Engineer: What is the target?

Analyst: A NUDIX domain-containing protein from Eubacteriales, or possibly one domain of it. The site is mostly β-strands, with neighbouring loops and part of a helix.

Engineer: The target sequence is: MHFCYCPYCGSRLIGKEIGDEGIIPYCENCNIPLWDMFTTSIITAVVNEYNEIALLRQNYVSATKYVCVAGIMKMGESAEETVIREVKEEIGQDVESLEFIKSYPYEKKEMLMLGYKEL

The starting 71-residue minibinder is: GARLEPFGDVTILWIPLLELSRSRIVERVLGDDPAPEDSFADSLSPDQIRFLRDIVDRFRREYRAALRRAQ

Computed backbone of the complex, before any changes:
């Protein structure tokens, strides 16, 4: 999300040099900078005791498209809590342990994905 | 092999990591291989394929390490 207007007061933003960050959108009314923002999500490899990974197909959406278990993080929820909740919701599995793998920027959706593996 | 499990409005596809590690999906991502179209690979987004490659790479390392310890 690139801001042109302050999301708090609605004032038009100006460009302001902020330290070594270069020109940043700035609200003079609220006296705050407004950096670009993006959504944070998880993507997770659900692996069982037989070393099988789960992929999902939503039966009413597609007959052929499969996806990893994934979801957008909620305000106030950790990435780990998001993994546990999404795995339970999407495949009915309880997470026993989980491990962070890597972060994955997804610029086209203005999103940062956090990758996990669990058993 | 791969198996299907129903759960509510979704179908879960369980794929052995060993089979996934040998699939053309991983080879296409790793080597930019112009291999023939794989209908399963077409079902996954590029970002999901990249993530699965990292999972497969970790599995391969663990599997090879386990084989070495057994000697």
């Amino acid at each position: 999300m690139h801001f042109c207007y302050c999301p708090y007061c609605g004032s038009r933003l100006i460009g302001k040099e902020i330290g070594d960050e270069g020109i940043i959108p700035y609200c003079e009314n609220c006296n705050i900078p407004l950096w670009d923002m993006f959504t944070t999500s998880i993507i997770t490899a659900v692996v069982n005791e037989y070393n099988e990974i789960a992929l999902l197909r939503q039966n009413y959406v597609s007959a052929t498209k499969y996806v990893c278990v994934a979801g957008i993080m909620k305000m106030g929820e950790s990435a780990e809590e998001t993994v546990i909740r999404e795995v339970k919701e999407e495949i009915g599995q309880d997470v026993e342990s989980l491990e962070f793998i890597k972060s994955y920027p997804y610029e086209k959706k203005e999103m940062l994905m956090l990758g996990y593996k669990e058993l | 092999g791969a198996r299907l499990e129903p759960f509510g409005d979704v179908t879960i596809l369980w794929i052995p990591l060993l089979e996934l590690s040998r699939s053309r999906i991983v080879e296409r991502v790793l080597g930019d291989d112009p291999a023939p179209e794989d209908s399963f690979a077409d079902s996954l987004s590029p970002d999901q394929i990249r993530f699965l490659r990292d999972i497969v790479d970790r599995f391969r390392r663990e599997y090879r390490a386990a084989l070495r310890r057994a000697q």

How do they meet?

Analyst: The binder's second strand pairs with a target strand, and its second helix lies across the sheet. Every structure and binding outcome here comes from computation, not experiment.

Engineer: If we introduce V10->I and I15->A into the binder, should we expect improvement?

Analyst: No, expect no meaningful change. I10 extends its contact from target Q58 to L56 and R57. A15 still hydrogen-bonds to target I53 through the backbone, which needs no large side chain. The starting design remains the best design so far.

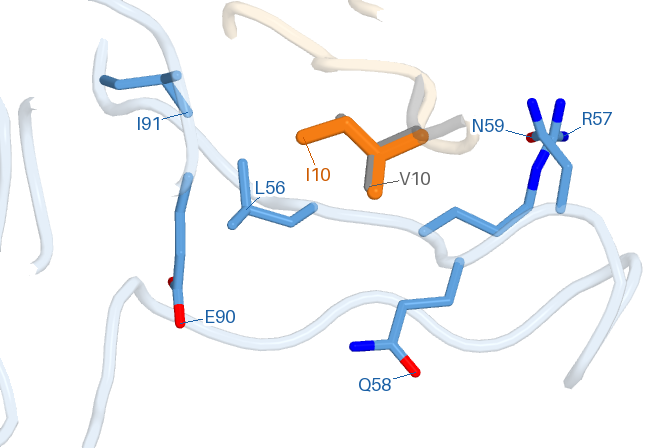
V10->I near target L56, R57 and Q58, with the old side chain gray, the new orange and target residues blue. Here and below, any dashes link polar atoms that lie close in one sampled model; the discussion ignores those that don't recur across predictions.

Engineer: True or false: P16->R with F51->R would cost binding.

Analyst: True, a large loss is predicted, and the mutant has no reliable placement. P16 lay against target E52, and F51 filled a largely nonpolar pocket including target I43, A45 and Y104. Burying a charge there is plausibly costly, though either mutation could contribute.

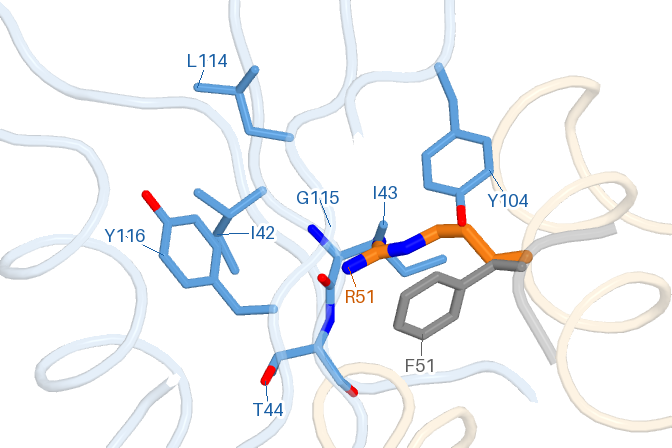
F51->R, overlaid on the earlier design's pose, near target I43, T44 and Y104.

Engineer: Sort R3->H with D9->S: stronger binder, weaker binder or no change?

Analyst: No change is predicted. H3 only grazes target E52, giving up R3's salt bridge, while S9 preserves the backbone-mediated hydrogen bonds to target N59. Neither original charge looks essential.

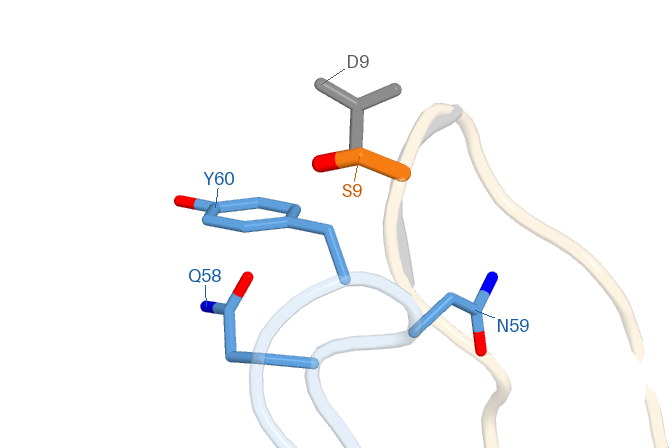
D9->S beside target Q58, N59 and Y60.

Engineer: Is binding lost with L17->M and R58->Q?

Analyst: No, predicted binding is preserved. M17 loses target V47 but retains N51 and I53. Q58 trades a salt bridge with target E99 for hydrogen bonds to E99 and K117, which may compensate.

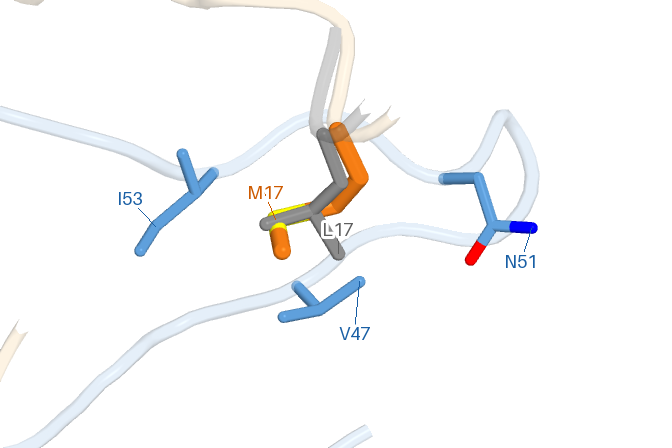
L17->M among target V47, N51 and I53.

Engineer: Do F51->G and E62->D sacrifice binding strength?

Analyst: Yes, predicted strength falls. Glycine empties the pocket, leaving a backbone hydrogen bond to target Y104, and binder D54 loses its own bond to that tyrosine. D62 retains the salt bridge to target K117, so the missing ring is the likelier cause.

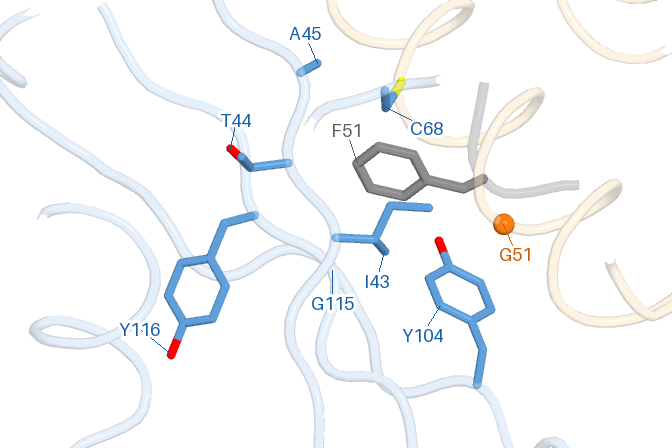
F51->G amid target I43, A45, C68 and Y104.

Engineer: If we introduce I15->L and E62->K, should the binder improve?

Analyst: No, expect little difference. L15 maintains the backbone pairing with target I53. K62 replaces the salt bridge to target K117 with a like-charge encounter, so that bridge seems dispensable.

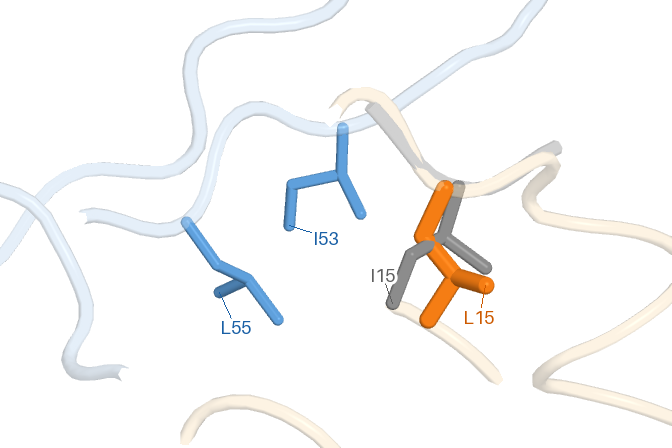
I15->L beside target I53 and L55.

Engineer: True or false: W14->Y with L17->F would cost binding.

Analyst: True, a loss is predicted. The smaller Y14 gains a hydrogen bond to target Q93 but no longer reaches N48 or I53. F17 also loses target I53. Poorer coverage of that nonpolar residue may explain the decline.

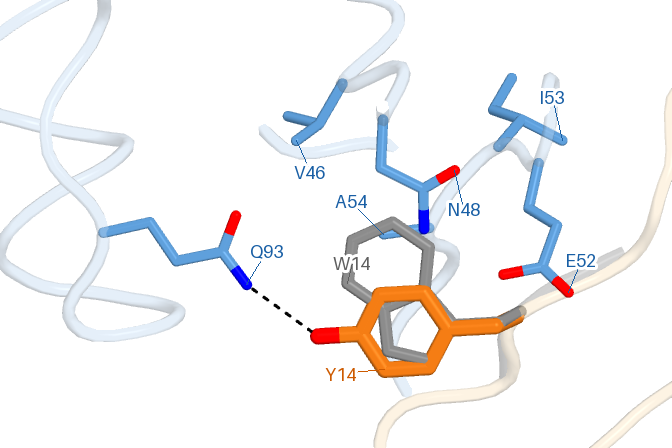
W14->Y near target N48, I53 and Q93.

Engineer: Where does I15->L with F59->L fall: stronger, weaker or unchanged?

Analyst: Weaker, in the prediction. L15 still pairs with target I53 and was tolerated earlier, which points toward F59->L. Yet F59 only brushes target N51, and L59 only K117, so the contacts don't explain it.

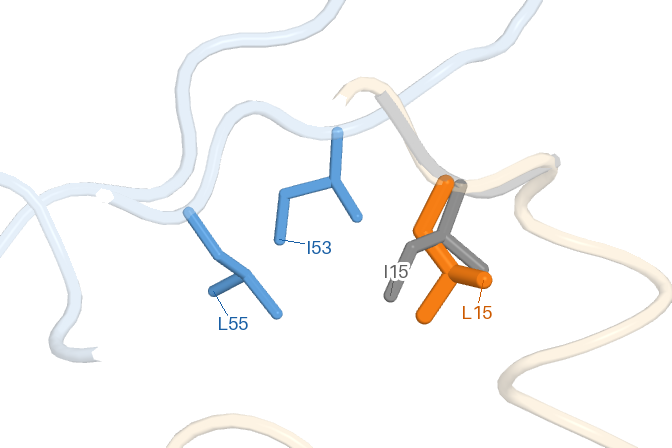
I15->L next to target I53 and L55.

Engineer: Is binding lost with T11->D and F51->M?

Analyst: Yes, predicted binding declines, despite D11 forming a salt bridge with target R57. Flexible M51 covers most of the pocket but misses target G115, and binder D54 loses its salt bridge to target K102. A flat ring may fit better, though the mutations can't be separated.

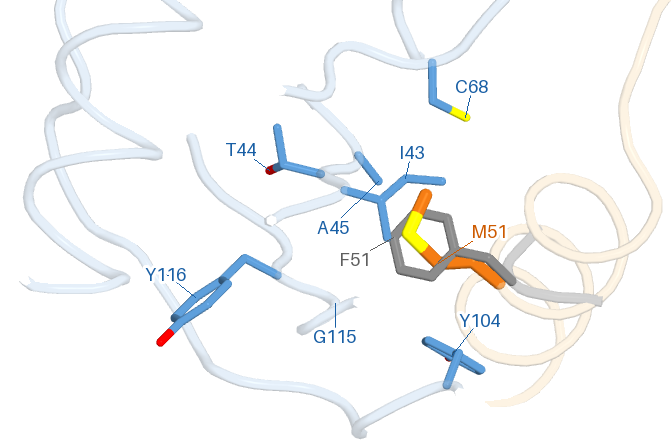
F51->M among target I43, A45, Y104 and G115.

Engineer: Do I15->H and F51->Y sacrifice strength?

Analyst: Yes, the prediction is weaker. H15 preserves the strand pairing. Y51 hydrogen-bonds to the backbone of target A45 and Y116 but loses nonpolar contact with A45 and C68, and binder D54 again loses target K102. The pocket may accommodate a hydroxyl poorly.

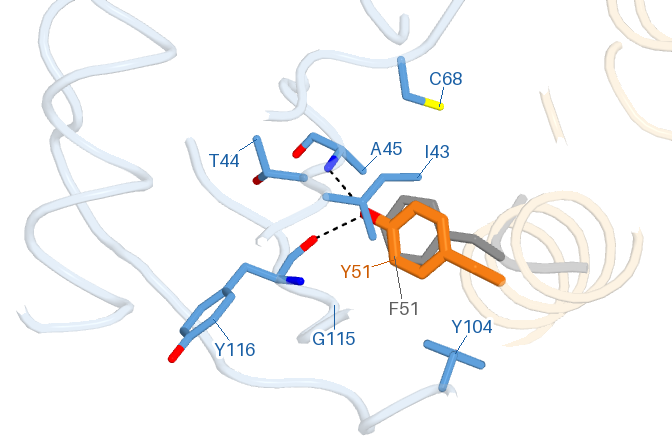
F51->Y near target A45, C68 and Y116.

Engineer: With D54->S and F59->T, should we expect improvement?

Analyst: No, expect a decline. S54 still hydrogen-bonds to target Y104 but loses the close fit against it and the salt bridge to K102. T59 has no lasting target contact. Both mutants replacing F59 fare worse, so that ring might support the binder's own fold.

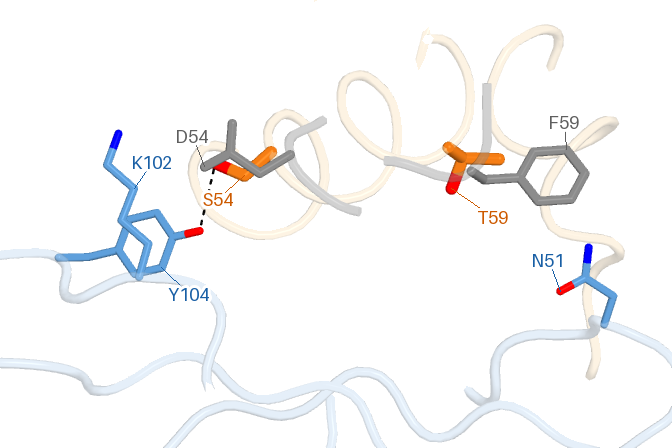
D54->S and F59->T with target N51, K102 and Y104.

Engineer: True or false: P6->Q with D47->V would cost binding.

Analyst: False; it gains predicted binding and becomes the best design so far. V47 retains target Y106 and M113 and adds Y104, a patch that plausibly prefers a nonpolar side chain to a carboxylate. Q6 lightly meets target N59, and binder R50 gains a hydrogen bond to target P105's backbone. Both mutations carry forward, sharing the credit.

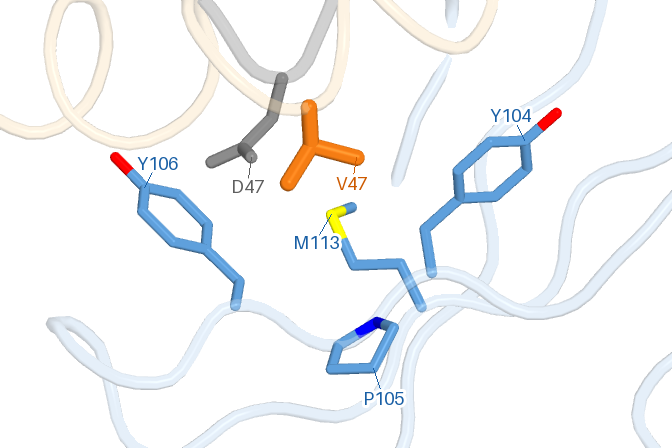
D47->V against target Y104, Y106 and M113.

Engineer: Sort S43->A with R58->E: stronger, weaker or no change?

Analyst: No predicted change from the new best design so far. A43 loses target K109 but retains its backbone-mediated bond to Y106. E58 sits near the like charge of target E99 but bridges to K117. With both charges nearby, either sign can apparently find a partner.

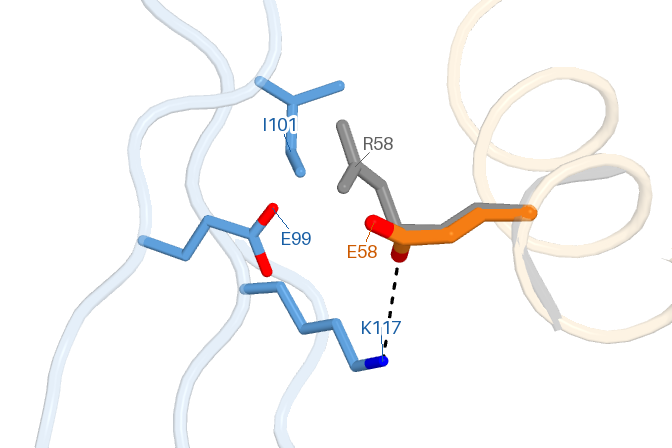
R58->E near target E99, I101 and K117.

Engineer: Is binding lost with V10->R and L17->M?

Analyst: No, it is expected to hold level. R10 hydrogen-bonds to target Q58 and reaches E90 but leaves L56, while M17 again loses target V47. Gains and losses may cancel, and neither mutation is kept.

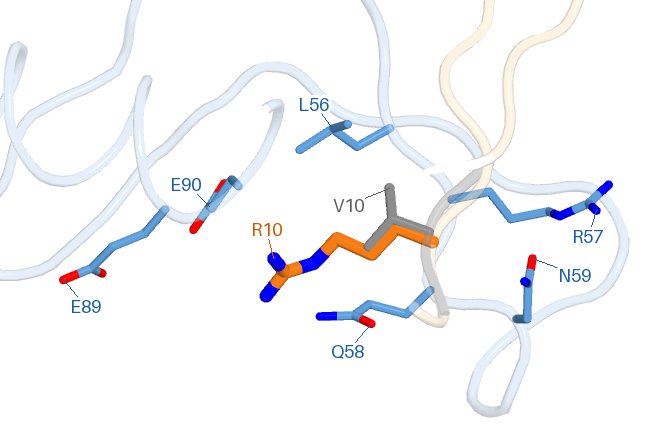
V10->R near target L56, Q58 and E90.

Engineer: Do L17->K and D38->E sacrifice strength?

Analyst: Yes, modelled strength drops. K17 still pairs with target N51 but loses V47 and I53, nonpolar neighbours ill suited to a charge. Binder position 38 makes no persistent target contact either way, so lysine is the likelier cause.

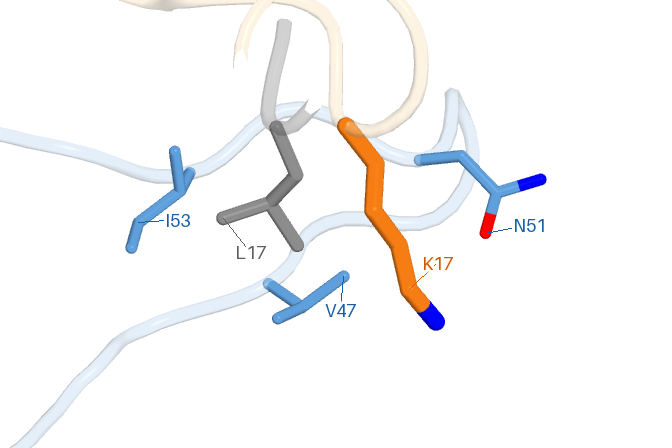
L17->K among target V47, N51 and I53.

Engineer: If we introduce I12->P and L52->F, should the binder improve?

Analyst: No, expect a decline, with a shifted pose. P12 loses target A54 and L56, and proline tends to distort strands. The bulkier F52 moves from target C68 to I53 and L55, while binder F7 loses target E90 and I91. Either mutation could drive the shift.

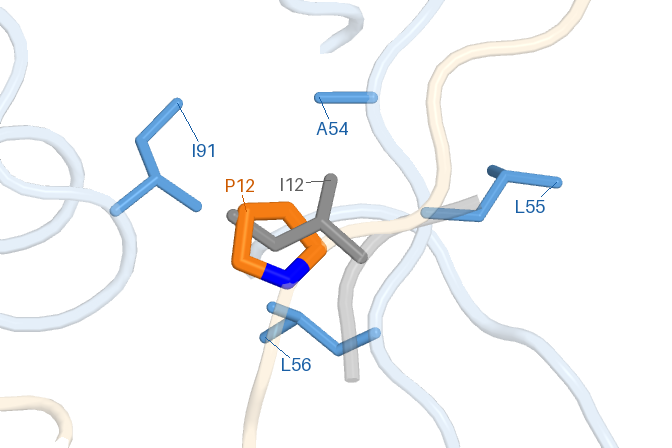
I12->P near target A54, L56 and I91.

Engineer: True or false: V10->R with R28->L would cost binding.

Analyst: False; predicted binding improves, and both mutations are kept. R10 reaches target E90 while retaining L56 and Q58. R28 had no stable target contact, whereas L28 rests against target Y66 and forms a backbone hydrogen bond with it. Binder D32 also engages target T64. V10->R brought no gain alongside L17->M, which suggests L28 matters more, without isolating it.

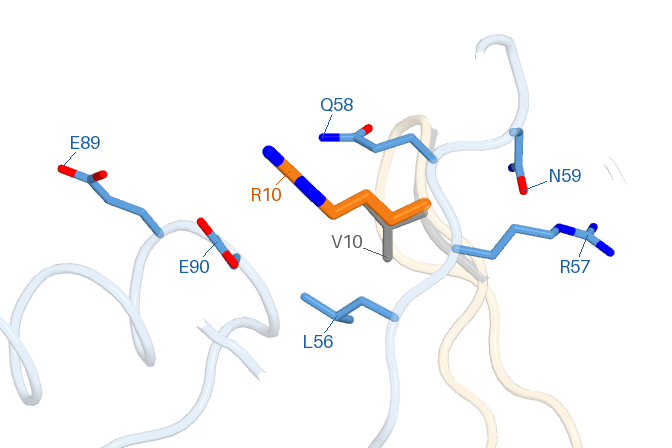
V10->R beside target L56, Q58 and E90.

Engineer: Which design is best overall?

Analyst: That last mutant, carrying P6->Q, V10->R, R28->L and D47->V. It is predicted to bind far better than the start, with a confidently modelled interface.

Its sequence is: GARLEQFGDRTILWIPLLELSRSRIVELVLGDDPAPEDSFADSLSPVQIRFLRDIVDRFRREYRAALRRAQ

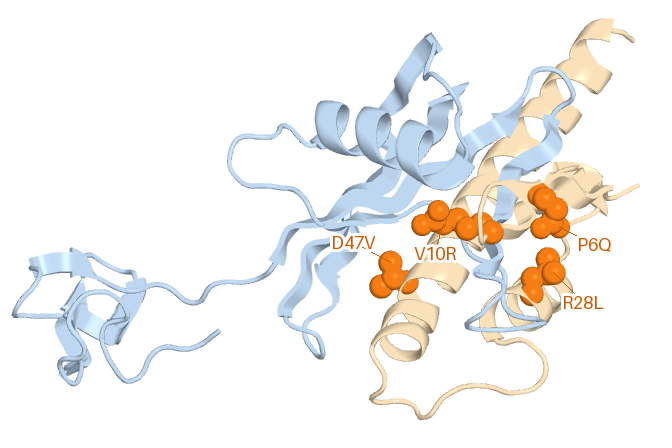
The final complex, with the target pale blue, the binder pale orange and the side chains changed from the start as orange spheres.

Engineer: What does this target want from a binder?

Analyst: The predictions favor a regular binder strand paired with target I53, L55 and R57, with nonpolar I12, broad W14, and leucine or methionine at 17. On the second helix, they favor F51 in the pocket, valine at 47 against the target's tyrosines, aspartate at 54 by target K102, and retaining F59. On the first helix, they favor leucine at 28 against target Y66. Binder positions 3, 9, 10, 15, 43, 58 and 62 appear more forgiving.

Since the mutations came in pairs, individual effects are inferred. Still, the predictions argue against replacing F51, shrinking W14, placing charge at 17, or combining proline at 12 with extra bulk at 52.